Client: My target is a bacterial ABC transporter permease: MKKNFVICGIFGWCIEILWTAFEKFRRRDMKLIGNTSIWMFPIYGMASLFVPIYRFIKNANIVVRGFVYMLSIFTAEYITGYILKKRNMCPWDYSKAKYNINGLIRLDYAPLWFLVGLVFEKLVNTKN

My starting design is a 63-residue minibinder: GKLKKILKKILRKMLKILQKELEKAIKENKKHHSEKTREEIAMIKLPIAAAQILLLIVDYIDD

The predicted pose of the binder on its target:
């Protein structure tokens, strides 16, 4: 449990840094910053909860599992973002994106979260 | 497995693009030494490190 929390946190941080850097770099944003926040570490670490989720859906095909994880990630992002936003502490703001909901989630990230969720599944079920 | 191979391929491609942009930033810094061009080099190095760490993690996954 504790090991999975740390591994998922590191994995999530690296994905976010890489993704945001490419978003900005491709748009020729002068700041060229890959962004993440210290608050994102425990949020990504919550992907360790994919262990019990996997137990319920392990017999489903990869498409169903990926969809479940994608929805889980969207839900977690919205809830944690809502809590942080009320305290003026939310490190992300999607309000400028075309397919956003309250600036907290981006629906056009669905394929990304689908893939990331399946990787998290593999990550938390890897034996060291 | 297929997932591991696909992820490695994507990450290596992204890393190659970032390394190319780092080379461009280094060349620009040699021509026009400035705090701005040094910051650009540092900013590109961070996602390069992230991609390298992701490759290590992906390689470790059981498939």
């Amino acid at each position: 449990m504790k090991k999975n929390f740390v591994i998922c946190g590191i994995f999530g941080w690296c994905i976010e840094i890489l993704w945001t850097a490419f978003e900005k770099f491709r748009r020729r944003d002068m700041k060229l910053i890959g962004n993440t926040s210290i608050w994102m570490f425990p949020i990504y670490g919550m992907a360790s909860l994919f262990v019990p989720i996997y137990r319920f859906i392990k017999n489903a095909n990869i498409v169903v599992r990926g969809f479940v994880y994608m929805l889980s990630i969207f839900t977690a992002e919205y809830i944690t973002g809502y809590i942080l936003k009320k305290r003026n502490m939310c490190p992300w703001d999607y309000s400028k994106a075309k397919y956003n909901i309250n600036g907290l989630i981006r629906l056009d990230y669905a394929p990304l979260w689908f893939l990331v969720g399946l990787v998290f599944e593999k990550l938390v079920n890897t034996k060291n | 497995g297929k997932l591991k191979k696909i992820l490695k391929k994507i990450l290596r491609k992204m890393l190659k693009i970032l390394q190319k942009e780092l080379e461009k930033a280094i060349k620009e810094n040699k021509k026009h030494h400035s705090e701005k061009t040094r910051e650009e080099i540092a900013m590109i190095k961070l996602p390069i490190a992230a991609a390298q760490i992701l490759l290590l993690i992906v390689d470790y996954i059981d498939d």

How does it sit?

Consultant: Nothing here has been measured, so every structure and change in binding is a model's prediction. Two binder helices lie against a largely hydrophobic surface. On helix 1, L3 and L7 meet target V119, while M14, I17 and L18 surround target F22. Helix 2 runs along target A21, I17, C14 and F11, and the binder's tail reaches target K122, L123 and T126. This design is the first parent, and a variant replaces it only by improving on it.

Client: What does L3R do?

Consultant: Predicted affinity is lower. Binder L3 rests against target V119 and K122, and with arginine the binder cannot be placed reliably. A positive charge probably suits neither the valine nor the lysine.

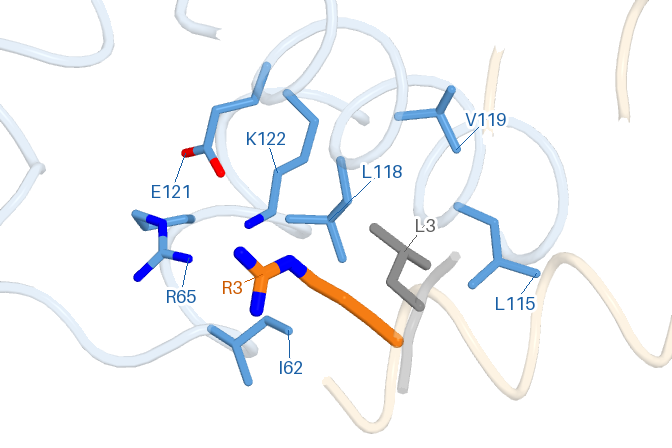
L3R near target L118, V119 and K122, with the old side chain gray, the new one orange and target residues blue. Only one of the repeated predictions is pictured each time, with dashes for its possible hydrogen bonds; the text counts only contacts that most of the models share.

Client: And L11S/I44P?

Consultant: That variant is expected to be a weaker binder. In the parent, L11 grazes target L18 and I44 makes no lasting contact; the variant's position is uncertain. Proline may disrupt helix 2, though the serine could also contribute.

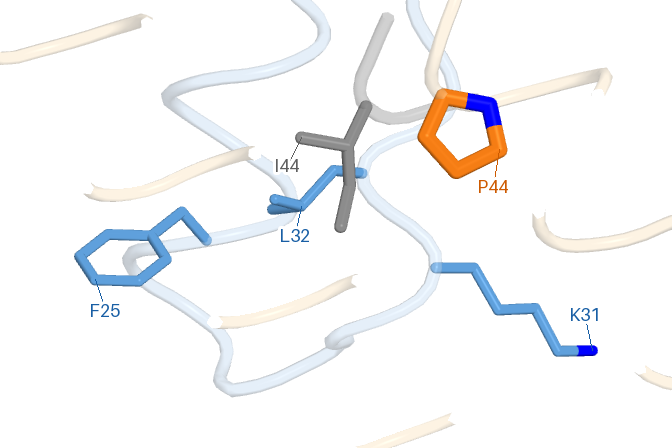
I44P near target F25, K31 and L32.

Client: How about E21L/L54D?

Consultant: Predicted affinity is about the same, so the parent stays. Binder position 21 trades packing on target F25 for a brush with target L32. Binder D54 keeps leucine's neighbours, target F11, C14 and I15, and hydrogen bonds to the backbone of that I15. Leucine seems dispensable here.

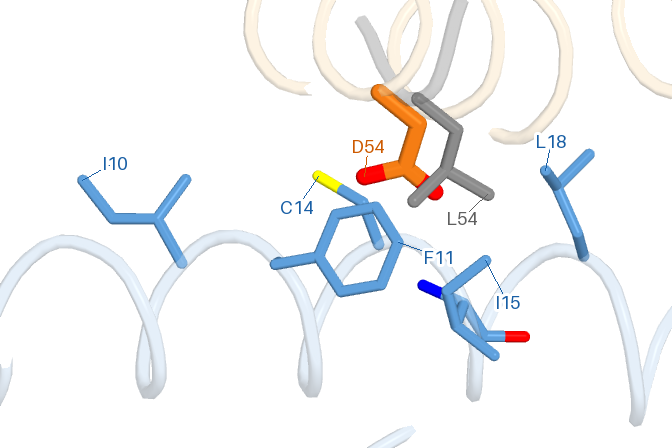
L54D among target F11, C14 and I15.

Client: What happens with I61D/D62S?

Consultant: It is predicted to bind more weakly. The parent's I61 lies against target K122 and L123, and its D62 backbone hydrogen bonds to target T126. No dependable arrangement emerges for the variant, and either substitution could be loosening the tail.

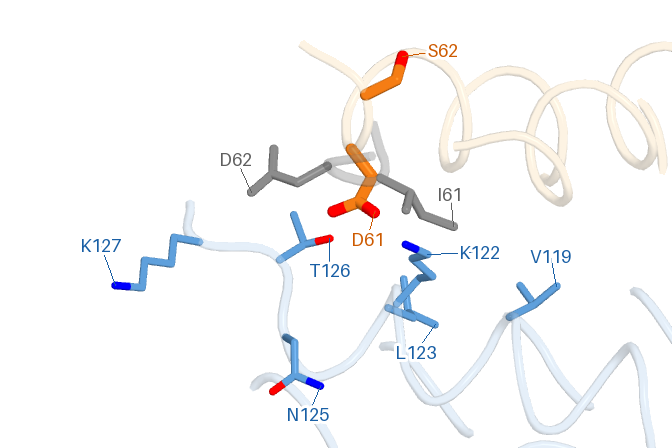
I61D/D62S laid onto the parent's pose, near target K122, L123 and T126.

Client: And L3Q/L18I?

Consultant: Predicted affinity drops. The binder's L3 touches target V119 and K122, and its L18 touches target F22, but the new contacts are too uncertain to read. Polarity at position 3 may be the problem, although this step does not isolate it.

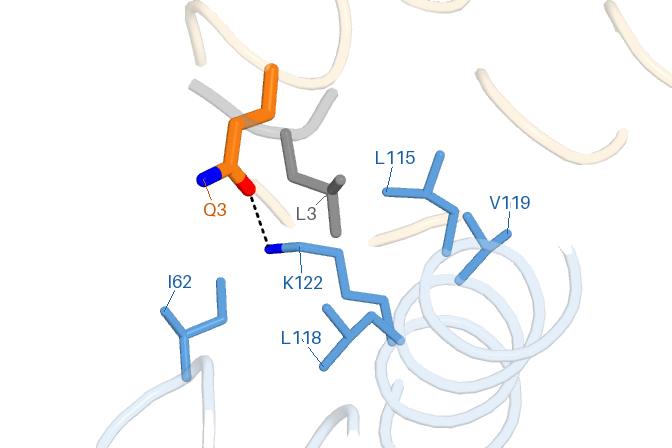
L3Q near target L118, V119 and K122.

Client: What of L3D/M14W?

Consultant: This too is expected to be a weaker binder, with no trustworthy placement. Aspartate puts a charge where leucine meets target V119, and tryptophan may crowd the space methionine fills against target L18 and F22.

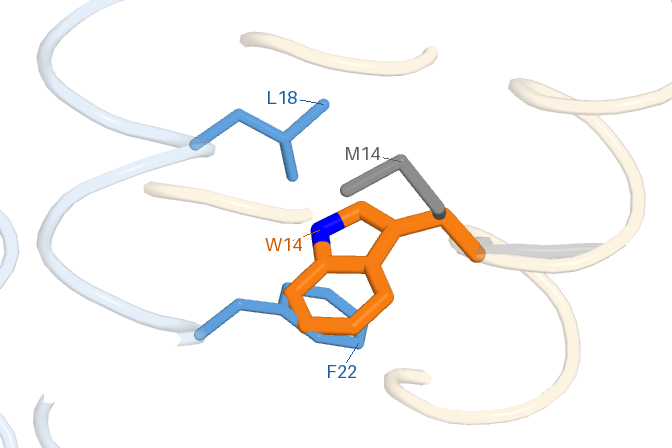
M14W laid onto the parent's pose, beside target L18 and F22.

Client: What does M43A/L54S give?

Consultant: Predicted affinity is much higher, and this becomes the parent. Binder M43 packs against target I33, and binder L54 against target F11, C14 and I15; their replacements only skim those patches. Meanwhile binder P47 gains target I17 and binder V58 gains target F11, though binder E21 leaves target F25. Smaller side chains may let helix 2 settle more snugly, but neither can be credited alone.

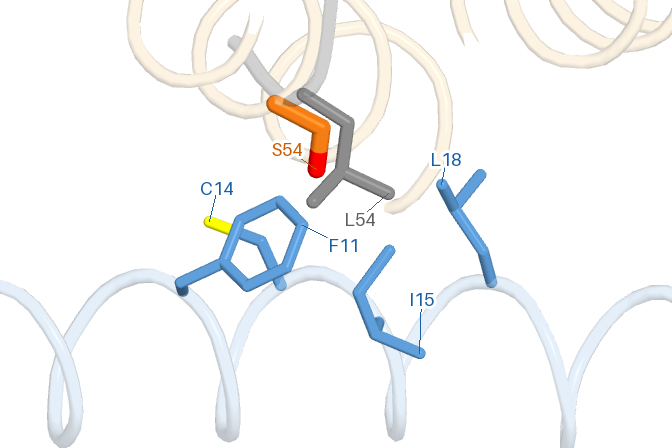
L54S facing target F11, C14, I15 and L18.

Client: And P47W/A51Y on that parent?

Consultant: It is predicted to bind far more weakly. Binder P47 fits against target I17 and A21, and binder A51 against target L18. With two large rings there, no clear binding position is found, plausibly because they hold the helix off the surface.

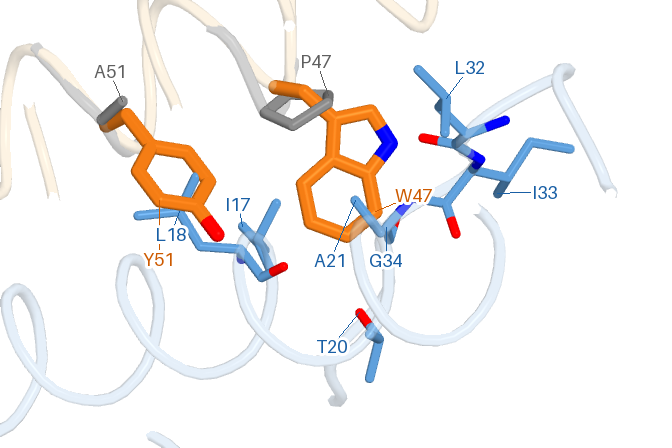
P47W/A51Y laid onto the parent's pose, by target I17, L18 and A21.

Client: What about I61M?

Consultant: It is expected to be a stronger binder and is carried forward. Methionine keeps isoleucine's contacts with target K122 and L123. Binder S54 now packs against target F11, and the backbone of binder D63 hydrogen bonds to target K122. A flexible, unbranched side chain may help the tail seat itself.

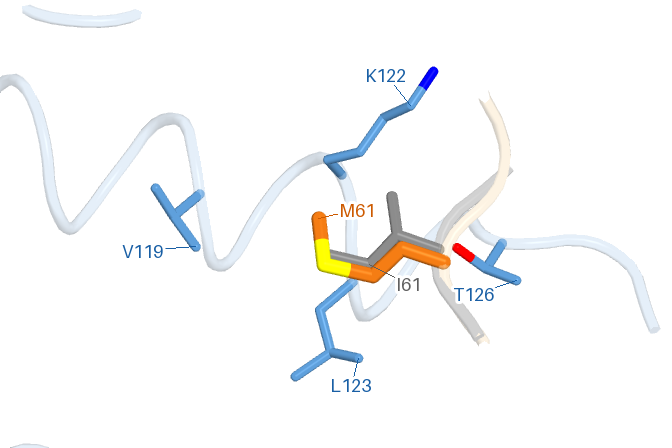
I61M beside target K122 and L123.

Client: How does L3M/I17F fare?

Consultant: It is predicted to bind more tightly, making it the new parent. Binder M3 retains target V119 and K122 and adds target L118. Binder F17, like the isoleucine, meets target F22 and F25, while binder E21 loses target M30. Longer hydrophobic reach and aromatic packing are both plausible reasons, and this step cannot separate them.

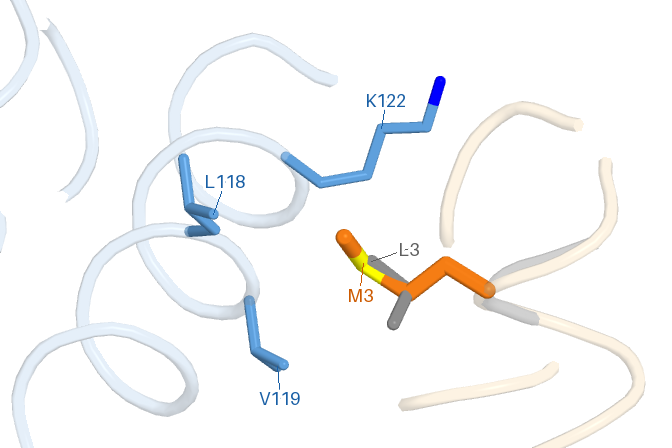
L3M against target L118, V119 and K122.

Client: And M14S/L46I?

Consultant: Predicted affinity hardly moves, so neither is kept. Binder S14 still touches target F22 but gives up target L18. Binder I46 preserves leucine's contact with target I17, which binder P47 loses. Some of this packing is apparently expendable.

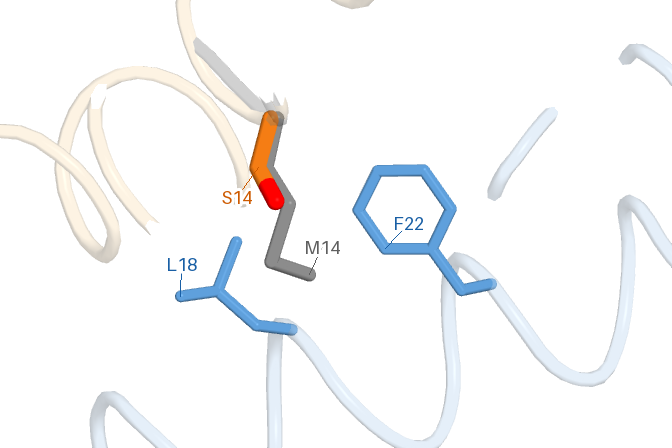
M14S near target L18 and F22.

Client: What does E21A do?

Consultant: It is expected to bind about as well as the parent, which stays. Glutamate leans on target L32 and alanine scarcely reaches it, so that contact seems to contribute little.

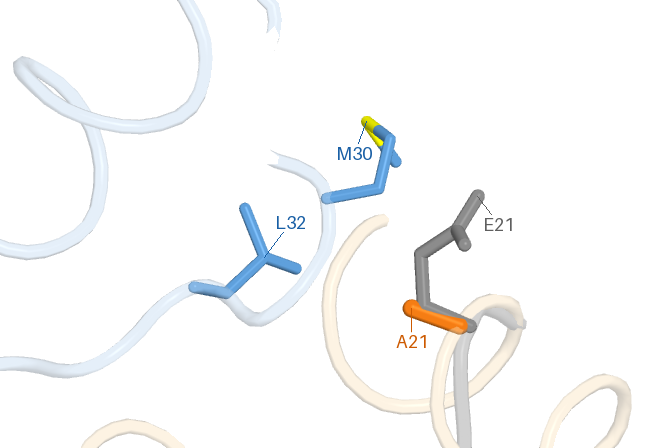
E21A near target M30 and L32.

Client: How about A43P/L46R?

Consultant: Predicted affinity is lower. Binder P43 meets target I33 more fully than alanine does, but binder R46 exchanges leucine's packing on target I17 for glancing contacts with target I17, I33, G34 and N35. Binder P47 also loses target I17. Poorer coverage of that hydrophobic residue, or proline straining the helix, could be responsible.

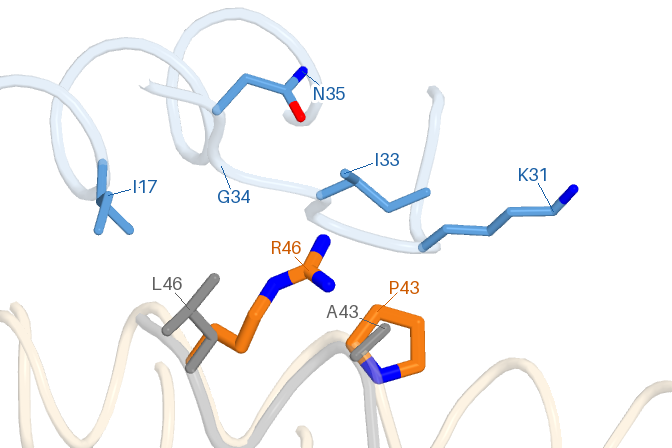
A43P/L46R near target I17, I33, G34 and N35.

Client: And K16R/E21A?

Consultant: Predicted binding is essentially unchanged, and the parent stands. Neither lysine nor arginine at binder position 16 steadily engages the target, and alanine again just loosens the contact with target L32.

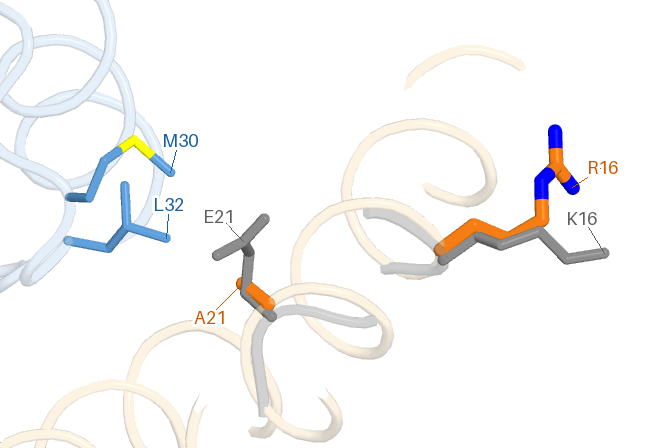
K16R/E21A with target M30 and L32.

Client: What does F17Y change?

Consultant: The design is predicted to bind more weakly. Both rings lie against target F22 and F25, so the contacts do not explain it. The added hydroxyl may be costly in such nonpolar surroundings.

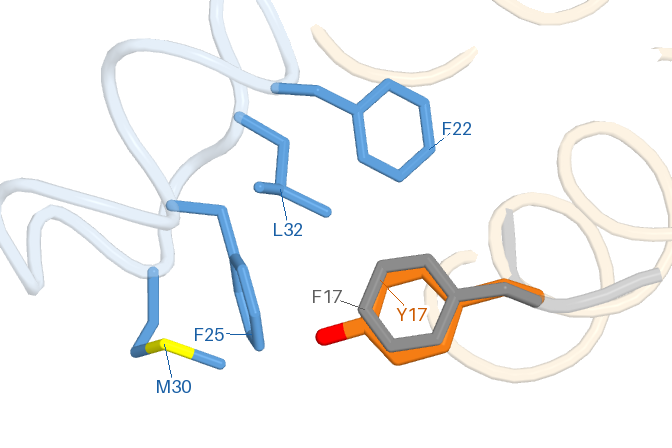
F17Y beside target F22 and F25.

Client: And D62H?

Consultant: Predicted affinity falls sharply. Binder D62 packs against target T126, hydrogen bonds to it through its own backbone, and also bonds to the backbone of target K127. Histidine holds no steady contact, and binder Y60 loses its packing on target L123, T126 and N128. The aspartate appears to anchor the tail.

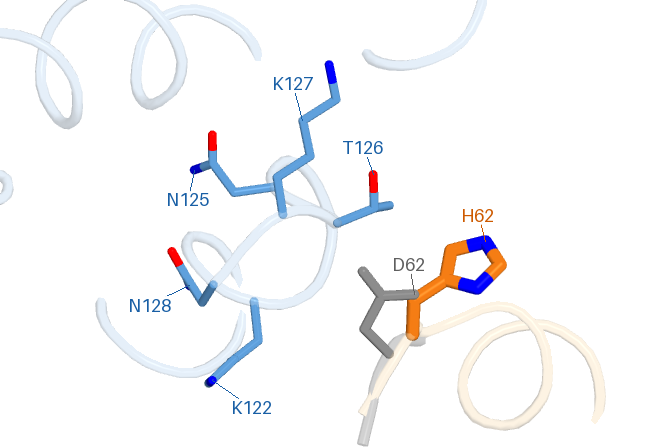
D62H near target T126, K127 and N128.

Client: What about D62E?

Consultant: It is expected to be a weaker binder. Glutamate keeps aspartate's interactions, adding packing on target K127 and a backbone hydrogen bond to target K122. The contacts therefore do not account for the loss; perhaps the longer side chain costs more to hold still.

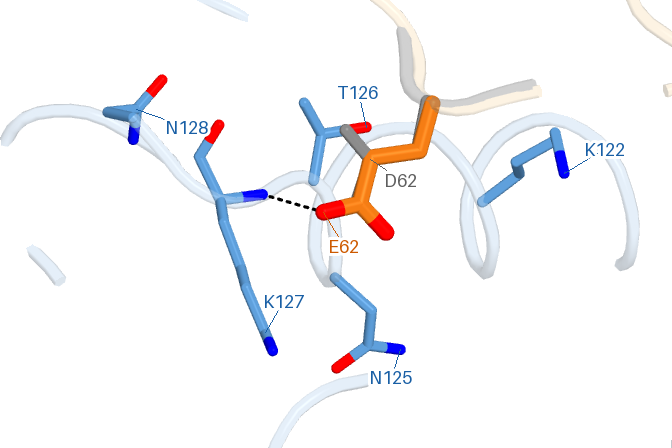
D62E near target K122, T126 and K127.

Client: How does P47D/I57N turn out?

Consultant: Predicted affinity is far lower. The parent's P47 covers target I17 and A21, and its I57 covers target I10, F11 and L123. The variant has no convincing docked position, probably because polar groups now face hydrophobic patches.

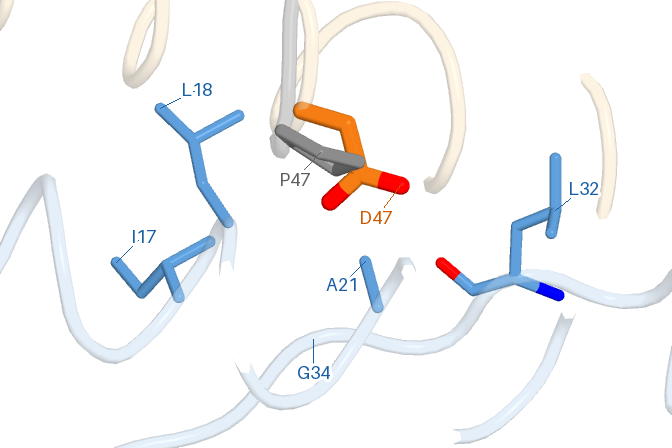
P47D laid onto the parent's pose, near target I17, L18 and A21.

Client: And L7F/F17Y?

Consultant: That pair is predicted to bind much more weakly. Both positions keep their partners, with binder F7 adding target F11 and binder Y17 adding target L32. Other contacts appear too, but binder I57 loses target I10 and binder E21 loses target L32. Since F17Y alone costs less, the bulkier F7 probably adds to the harm, perhaps by displacing its neighbours.

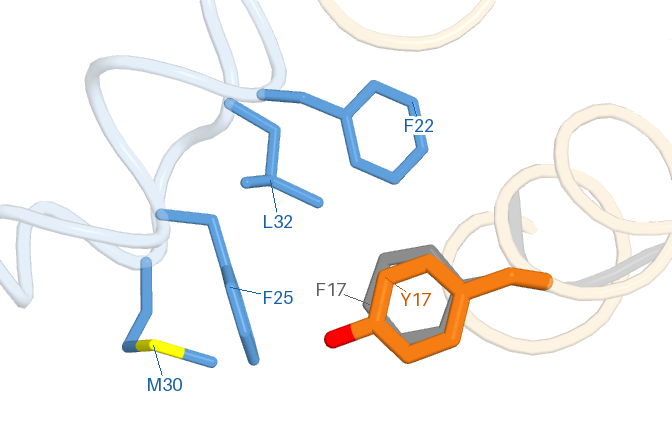
F17Y among target F22, F25 and L32.

Client: Which design comes out best?

Consultant: The one carrying L3M/I17F/M43A/L54S/I61M, which has a confidently modelled interface and far higher predicted affinity than the start: GKMKKILKKILRKMLKFLQKELEKAIKENKKHHSEKTREEIAAIKLPIAAAQISLLIVDYMDD

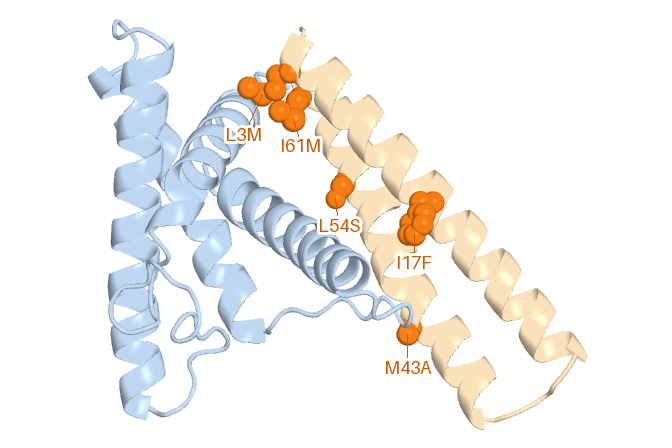
The final complex, with the target pale blue, the binder pale orange and side chains that differ from the start as orange spheres.

Client: So what does this target want from a binder?

Consultant: The predictions favor hydrophobic side chains sized to fit. On helix 1, that means M3 and L7 against target V119, and F17 against target F22 and F25. On helix 2, they favor compact P47, A50 and A51, flanked by hydrophobic L46 and I57, with small residues at 43 and 54 as a pair. In the tail, they favor M61 on target K122 and L123, and D62 hydrogen bonding at target T126 and K127, apparently steadying binder Y60.

Binder positions 14, 16 and 21 tolerate some change. The predictions argue against polar residues at 3, tyrosine at 17, and histidine or glutamate at 62. Paired substitutions also caution against added bulk at 7, 47 and 51, new helical prolines, and charged or polar residues at 46, 47, 57 and 61. Extra contacts alone do not ensure higher predicted affinity.